A tyrosine sits in the middle of this binding site, with a histidine, an isoleucine and several positively charged side chains nearby. It belongs to our target, an RNA polymerase sigma-70 region 2 domain-containing protein from Mucilaginibacter.

Target sequence: MLFYTDLSDFELIALIKKDDSNAYKEIYYRYTGILYTHAYSKLQDREEAKDVVQDVFSYLWSRRATIEFQINVSGYLYQSLRNKILK

Starting minibinder, 82 residues: SIEDLSREEMLEIIKIIFKKLESFFKENNATEAELNRLREIYRDHVENVKAAKDKDELVDYFGAFLDAAVFAYMRFVEKLNQ

Folding the sequences together gives this model.
Amino acid sequence: MLFYTDLSDFELIALIKKDDSNAYKEIYYRYTGILYTHAYSKLQDREEAKDVVQDVFSYLWSRRATIEFQINVSGYLYQSLRNKILK
Amino acid sequence: SIEDLSREEMLEIIKIIFKKLESFFKENNATEAELNRLREIYRDHVENVKAAKDKDELVDYFGAFLDAAVFAYMRFVEKLNQ
């Protein structure tokens, strides 16, 4: 049996689409720190950076059934973050 | 600075960092799953950097790789120290 940490991003997304909150937690663990670092580099404000990163993950979860990835999960998350920063 | 690098220079730096990390993981008995995750990070960010539409996206994806590489390294080292 594979642990969630052993799964690829796409395998985790497939589980997230089936409402698997543990797969969602693993994606969050993989990306929250690096998205925060990126958001902070653009915003220079800790609370704003935390807020936009939270928005990226909230959107991922709420839209999980319908999201389609153009390239890969990393690219999707960074584009989502970029779009939320520009607002 | 990162903003002075061309796409080609970024891809070469990504390759160098990946090769060093992959060697370090192998020398320290990384599982196949750990190596596959590192390879996934490498492939995805090479793909993103190649597909970047403008300089801003290019810089973002390159920075994303650097951060992901540091995170993967730190996660692996934390495991080794347990």
């Amino acid at each position: 049996m594979l642990f969630y940490t052993d799964l690829s991003d796409f395998e985790l997304i497939a589980l997230i689409k089936k409402d698997d909150s543990n797969a969602y937690k693993e994606i969050y663990y993989r990306y929250t720190g690096i998205l925060y670092t990126h958001a902070y580099s653009k915003l220079q404000d800790r609370e704003e950076a935390k807020d936009v990163v939270q928005d990226v993950f909230s959107y991922l979860w709420s839209r999980r059934a319908t999201i389609e990835f153009q390239i890969n999960v990393s690219g999707y998350l960074y584009q989502s973050l970029r779009n939320k920063i520009l607002k | 600075s990162i903003e002075d690098l061309s796409r080609e220079e970024m891809l070469e730096i990504i390759k160098i960092i990946f090769k060093k990390l992959e060697s370090f993981f192998k020398e320290n008995n990384a599982t196949e799953a750990e190596l596959n995750r590192l390879r996934e990070i490498y492939r995805d960010h090479v793909e993103n950097v190649k597909a970047a539409k403008d300089k801003d996206e290019l810089v973002d994806y390159f920075g994303a790789f650097l951060d992901a590489a540091v995170f993967a390294y730190m996660r692996f080292v934390e495991k080794l120290n347990q």

That tyrosine is target Y78, and the binder meets the site with its second and third helices. Every structure here is predicted, and every change in binding is a computer model's judgment rather than a measurement. Each mutant carries substitutions in the parent sequence, meaning the best binder so far.

Q: Where does D54→Y stand against the parent sequence?

A: About level in predicted binding, so it is not kept. This loop aspartate forms a salt bridge with target R82, while tyrosine finds no lasting partner. The bridge seems dispensable, perhaps because binder E57 also pairs with that arginine.

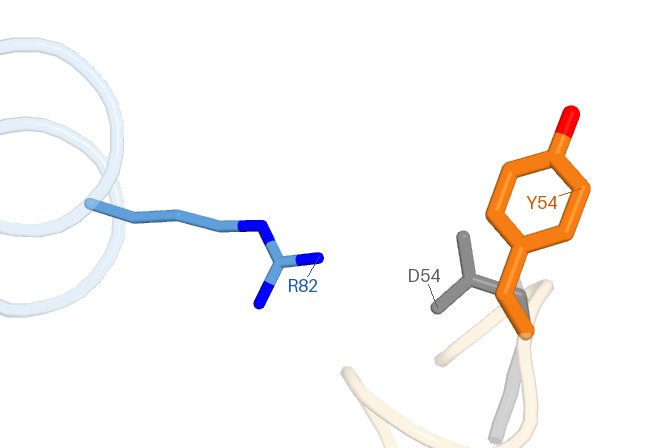
D54→Y beside target R82, with the old side chain gray, the new one orange and the target blue. Here and below, any dashes link polar atoms that lie close in one sampled model; only those that persist from model to model count as bonds in the text.

Q: Do E47→Y, D60→A and R75→L make a better binder?

A: No, a far poorer one is predicted. The original side chains hydrogen-bond to target N72 and form salt bridges with target K42 and E26, respectively. The mutant cannot be placed reliably, so we cannot tell which change matters.

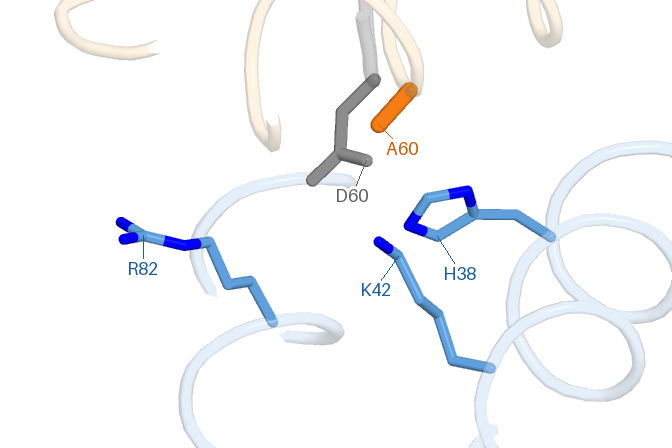
D60→A with target H38, K42 and R82.

Q: Do D44→Q, D54→Q and R75→K strengthen the binder's hold?

A: No, modelled binding weakens. On helix 2, Q44 gains hydrogen bonds to target D9, Y31 and S74. However, binder positions 54 and 75 lose their salt bridges and binder H45 lets go of target S74, which may outweigh the gains.

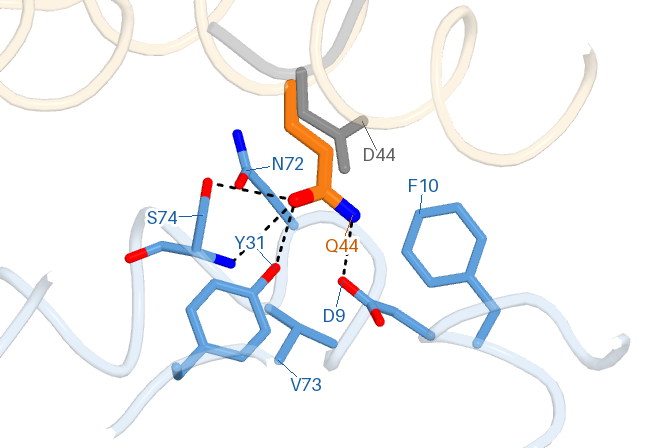
D44→Q with target D9, Y31, N72 and S74.

Q: Stronger, weaker or unchanged: which describes A51→W with D60→R?

A: Much weaker, by prediction, with no dependable pose. On helix 3, arginine replaces an acid paired with target K42, inviting repulsion. Tryptophan may also be too bulky where alanine just grazes target I71.

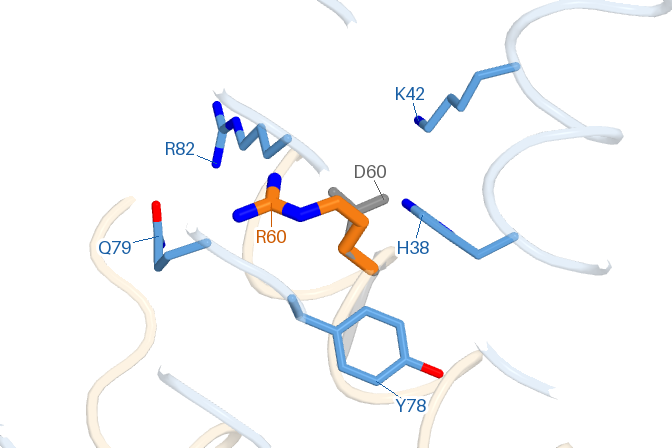
D60→R laid onto the parent's pose, near target H38, K42 and R82.

Q: Do E57→D and D67→E leave binding better or worse?

A: Neither; computed binding is about equal, and the parent sequence stays. Both helix 3 substitutions preserve charge. The shorter D57 still reaches target R82, and the longer E67 touches target T37 as well as I34.

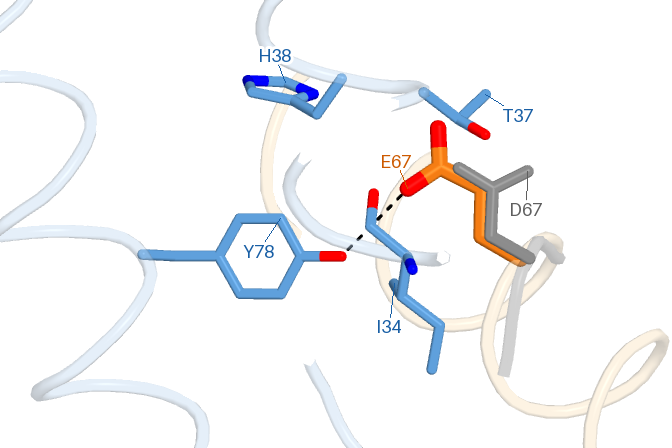
D67→E with target I34, T37 and H38.

Q: Where does the mutant with D44→S and R75→V stand?

A: Ahead in predicted binding, and it becomes the parent sequence. S44 keeps the backbone hydrogen bond to target N72 while removing a negative charge near target D9. On helix 3, V75 gives up a salt bridge to target E26 but removes a positive charge near target R30. Less repulsion may help, as may new contact between binder H45 and target Y78.

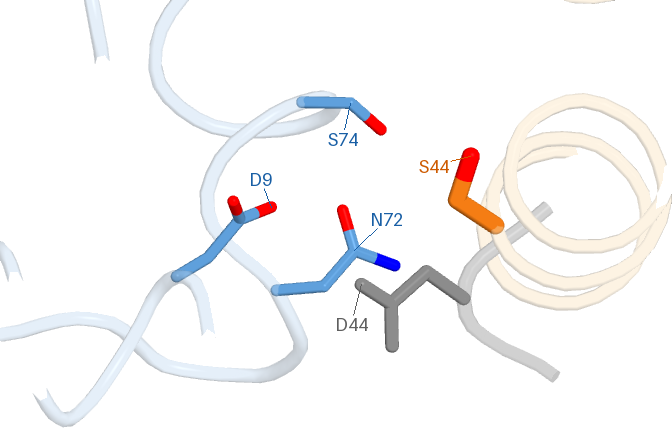
D44→S with target D9, N72 and S74.

Q: Is the version with E47→G, E57→L and D60→E a better binder?

A: No, it is expected to be poorer. E60 adds a salt bridge to target R82, and L57 rests against target Q79. But G47 loses its hydrogen bond to target N72, and flexible glycine may loosen helix 2.

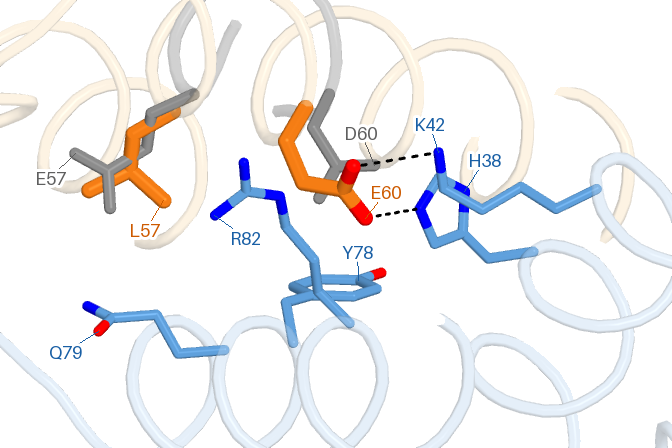
D60→E and E57→L with target H38, K42, Q79 and R82.

Q: Do R37→Y and N48→L tighten the grip?

A: No, predicted binding falls sharply, and the pose is uncertain. In the parent's helix 2, R37 hydrogen-bonds to the backbone of target R30, and N48 to target N72 and S74. Leucine's side chain cannot make such bonds, which may be part of the cost.

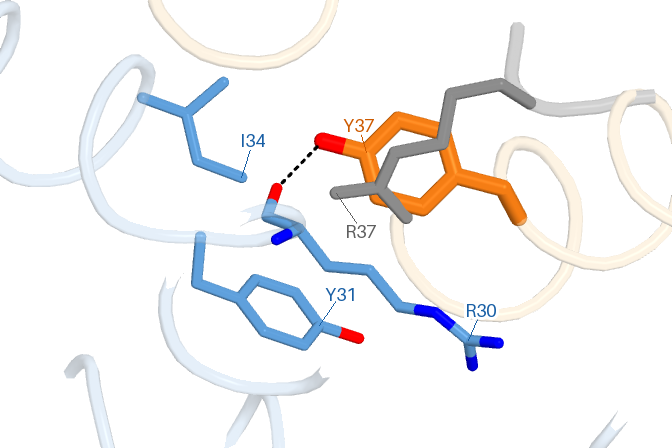
R37→Y with target R30, Y31 and I34.

Q: Is binding stronger, weaker or unchanged with D56→Q, D67→Y and F71→M?

A: Far weaker in the model, which cannot settle on a placement. Binder D67 hydrogen-bonds to target H38 and S41, while binder F71 covers target G33, I34 and T37. Reshaping that patch could hurt, but so could the change at binder position 56.

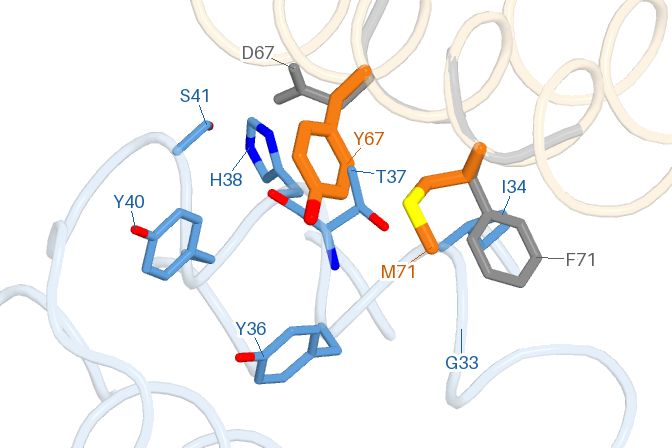
D67→Y and F71→M laid onto the parent's pose, near target I34, T37 and H38.

Q: Does V75→R leave binding better or worse?

A: Far worse, as computed. Valine has no steady partner, and the restored arginine only brushes target E26. Elsewhere, binder H45 loses target Y78, and binder R37 returns to its starting contacts. This lone reversal suggests that valine matters to the earlier gain, perhaps through how the binder sits.

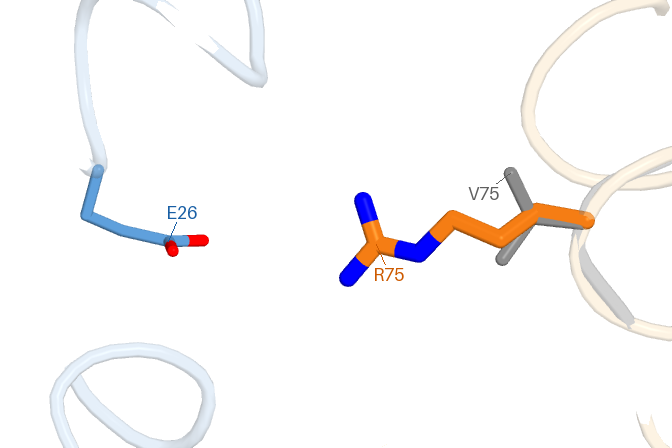
V75→R near target E26, with the parent laid onto the new pose.

Q: Where does D56→Y place relative to the parent sequence?

A: Far behind in predicted binding, without a trustworthy pose. This helix 3 aspartate hardly reaches target R82, so its contacts do not explain the drop.

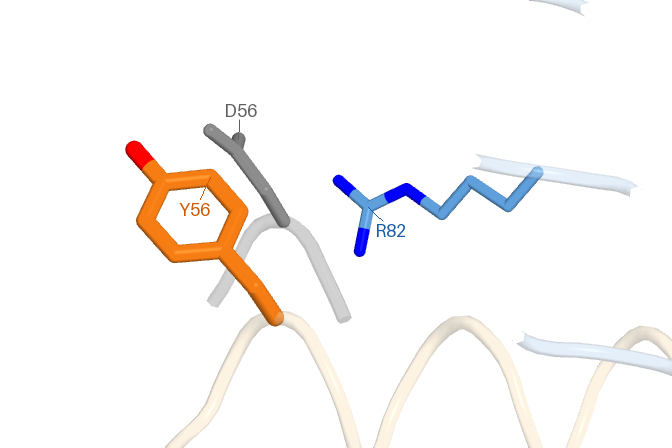
D56→Y beside target R82.

Q: Do E22→F, S44→D and A64→L give a better binder?

A: Yes, the model prefers it, and all three carry forward. On helix 3, L64 meets target H38 and Y78 as alanine does, plausibly filling the space more fully. D44 again nestles against target N72, while F22, on helix 1, makes no consistent target contact. Their contributions cannot be separated.

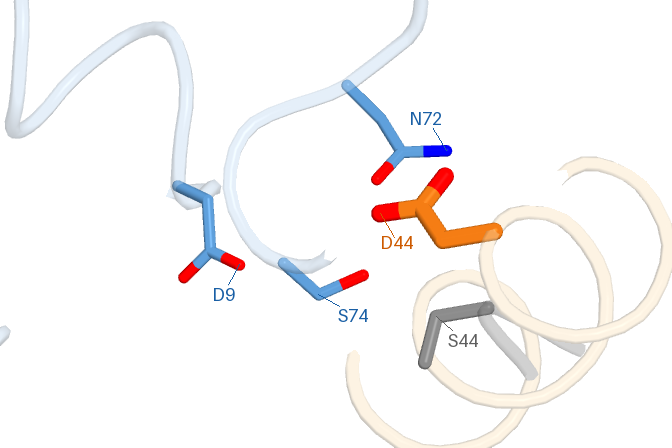
S44→D with target D9, N72 and S74.

Q: Do E40→D, A51→Q and E57→P strengthen binding?

A: No, it is predicted to weaken greatly, and no clear pose emerges. Proline removes an acid that engages target Q79 and R82, and may distort helix 3. On helix 2, the shorter D40 might miss the backbone of target D9.

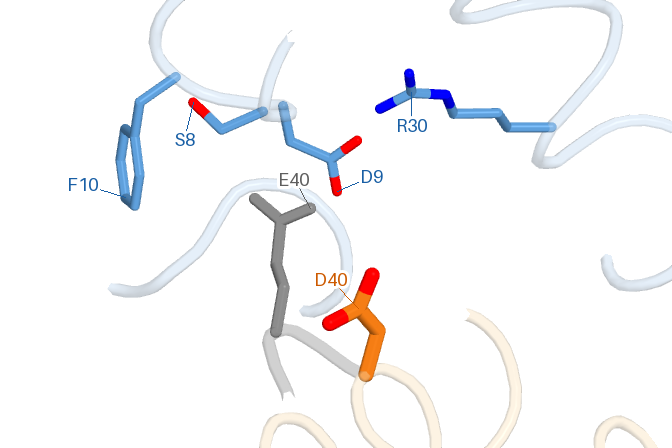
E40→D with target S8, D9 and F10.

Q: Which bin takes E47→P, E57→R and L64→H: stronger, weaker or unchanged?

A: Weaker, by a wide computed margin. With the pose unresolved, there are three suspects: proline inside helix 2, a positive charge facing target R82, and a polar ring replacing leucine against target H38 and Y78.

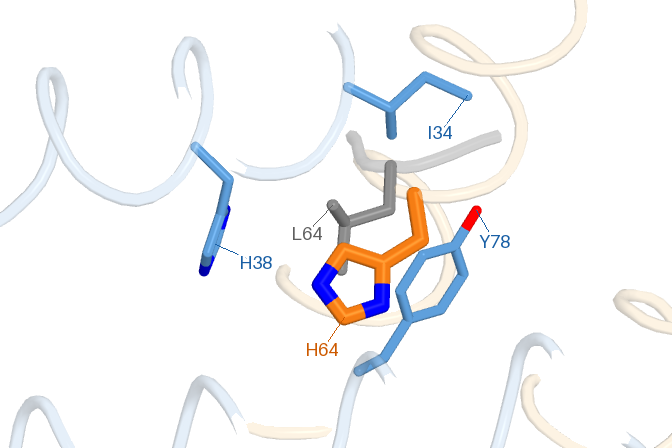
L64→H laid onto the parent's pose, near target I34, H38 and Y78.

Q: Is binding better or worse with D67→I?

A: Better, the model predicts, and I67 joins the parent sequence. The aspartate lies against target T37 alone, whereas isoleucine spans target I34, T37 and H38. Binder F71 also shifts onto target G33 and I34. A branched hydrocarbon probably suits this partly nonpolar patch by covering it without burying a charge.

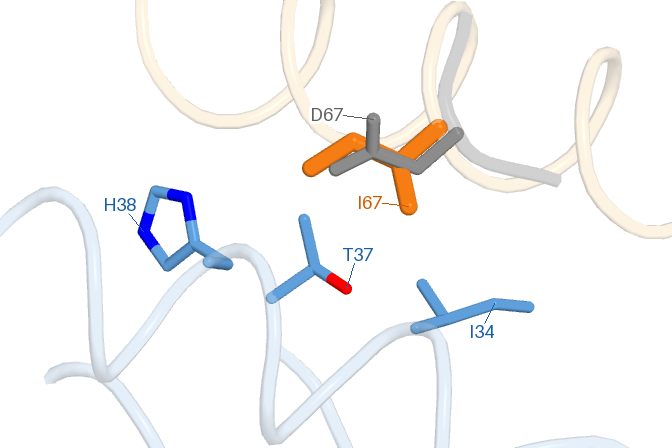
D67→I with target I34, T37 and H38.

Q: Where do R37→K and D60→N leave the binder?

A: Far behind the parent sequence in modelled binding, with its placement in doubt. Both look conservative, but asparagine lacks the charge that pairs with target K42 and R82, and lysine may not reproduce arginine's fit against target D9 and R30.

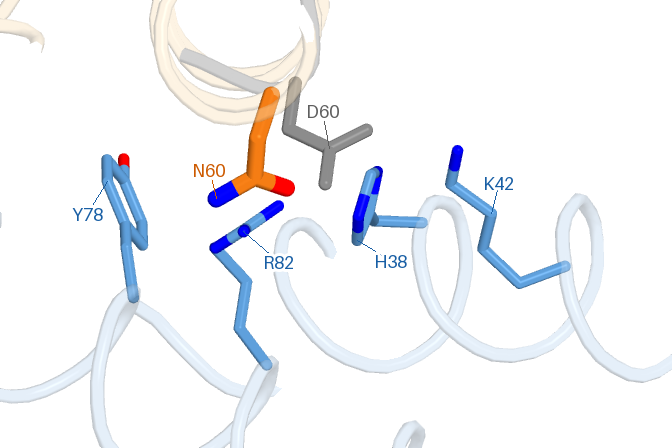
D60→N laid onto the parent's pose, near target H38, K42 and R82.

Q: Is the mutant with D44→E, D56→T and V75→F a better binder?

A: No, it is predicted to be much poorer, and yields no reliable pose. A longer acid at binder position 44 may press closer to target D9. Binder positions 56 and 75 are also each sensitive to a lone substitution, despite scant contact.

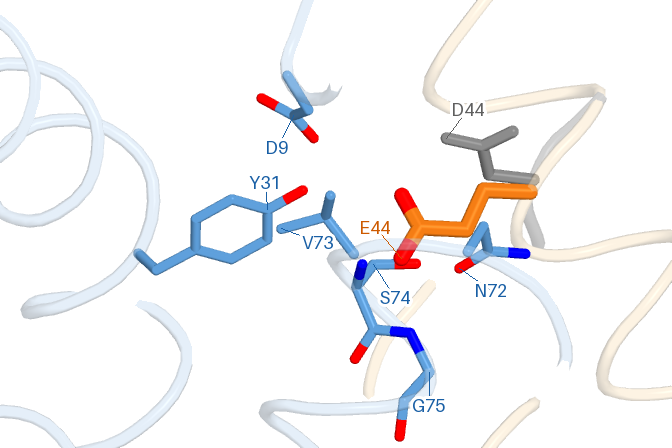
D44→E laid onto the parent's pose, near target D9, N72 and S74.

Q: Do D60→S, L64→F and A68→D firm up the hold?

A: No, expected binding drops steeply, and the arrangement is unclear. Serine cannot keep the salt bridges to target K42 and R82, phenylalanine may crowd target H38 and Y78, and aspartate brings charge to where helix 3 meets target I34.

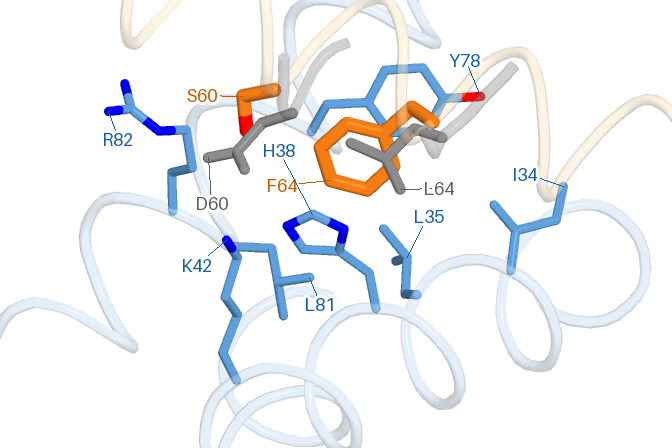
L64→F and D60→S with target H38, K42, Y78 and R82.

Q: Does R37→F with E47→G count as stronger, weaker or unchanged?

A: Much weaker, by prediction. F37 still leans on target R30 but loses the salt bridge to target D9, and binder E40 loses that aspartate too. G47 releases target I71 and N72, so helix 2 appears to slip at two anchors.

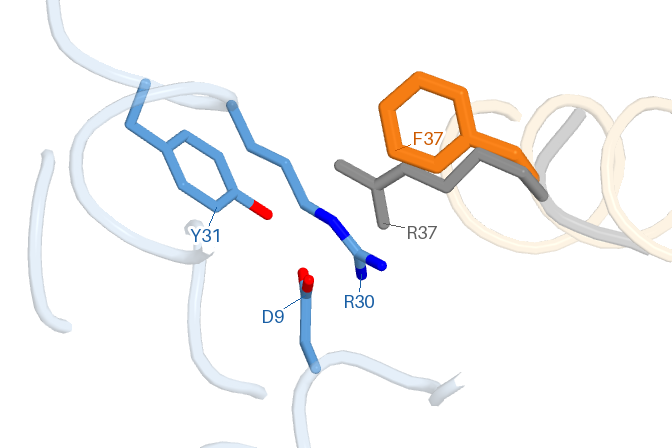
R37→F with target D9, R30 and Y31.

The best design overall carries E22→F, A64→L, D67→I and R75→V, and is predicted to bind far better than the start.

Final sequence: SIEDLSREEMLEIIKIIFKKLFSFFKENNATEAELNRLREIYRDHVENVKAAKDKDELVDYFGLFLIAAVFAYMVFVEKLNQ

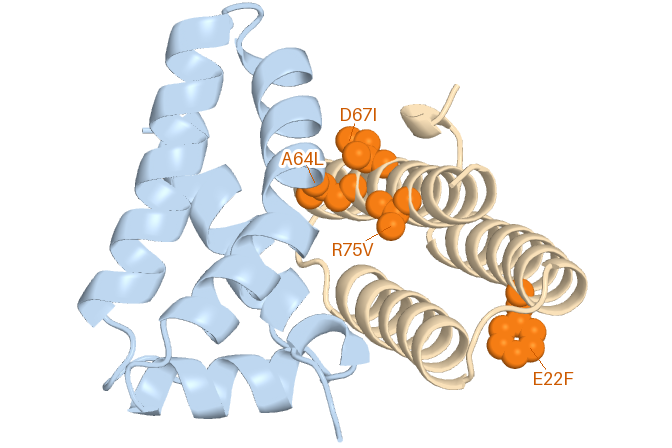
The final complex, with the target pale blue, the binder pale orange and side chains that differ from the start as orange spheres.

For this target, the predictions favor a nonpolar face on helix 3. Binder Y61 and L64 meet target Y78, while binder I67, A68 and F71 gather around target I34. Isoleucine at 67 helps on its own; leucine at 64 is supported only as part of a group.

They also favor polar anchors around that face: binder D60 for target K42 and R82, binder R37 and E40 for target D9, binder D44, E47 and N48 for target N72, and binder H45 for target Y78. Every mutant altering binder R37, E47 or D60 fares worse, though always alongside other substitutions.

The clearest things to avoid in the binder are tyrosine at 56 and arginine in place of valine at 75, both costly in the model despite little direct contact at those positions. More tentatively, the predictions discourage glycine or proline in the contacting helices, aromatic rings at 64 and an acid at 68.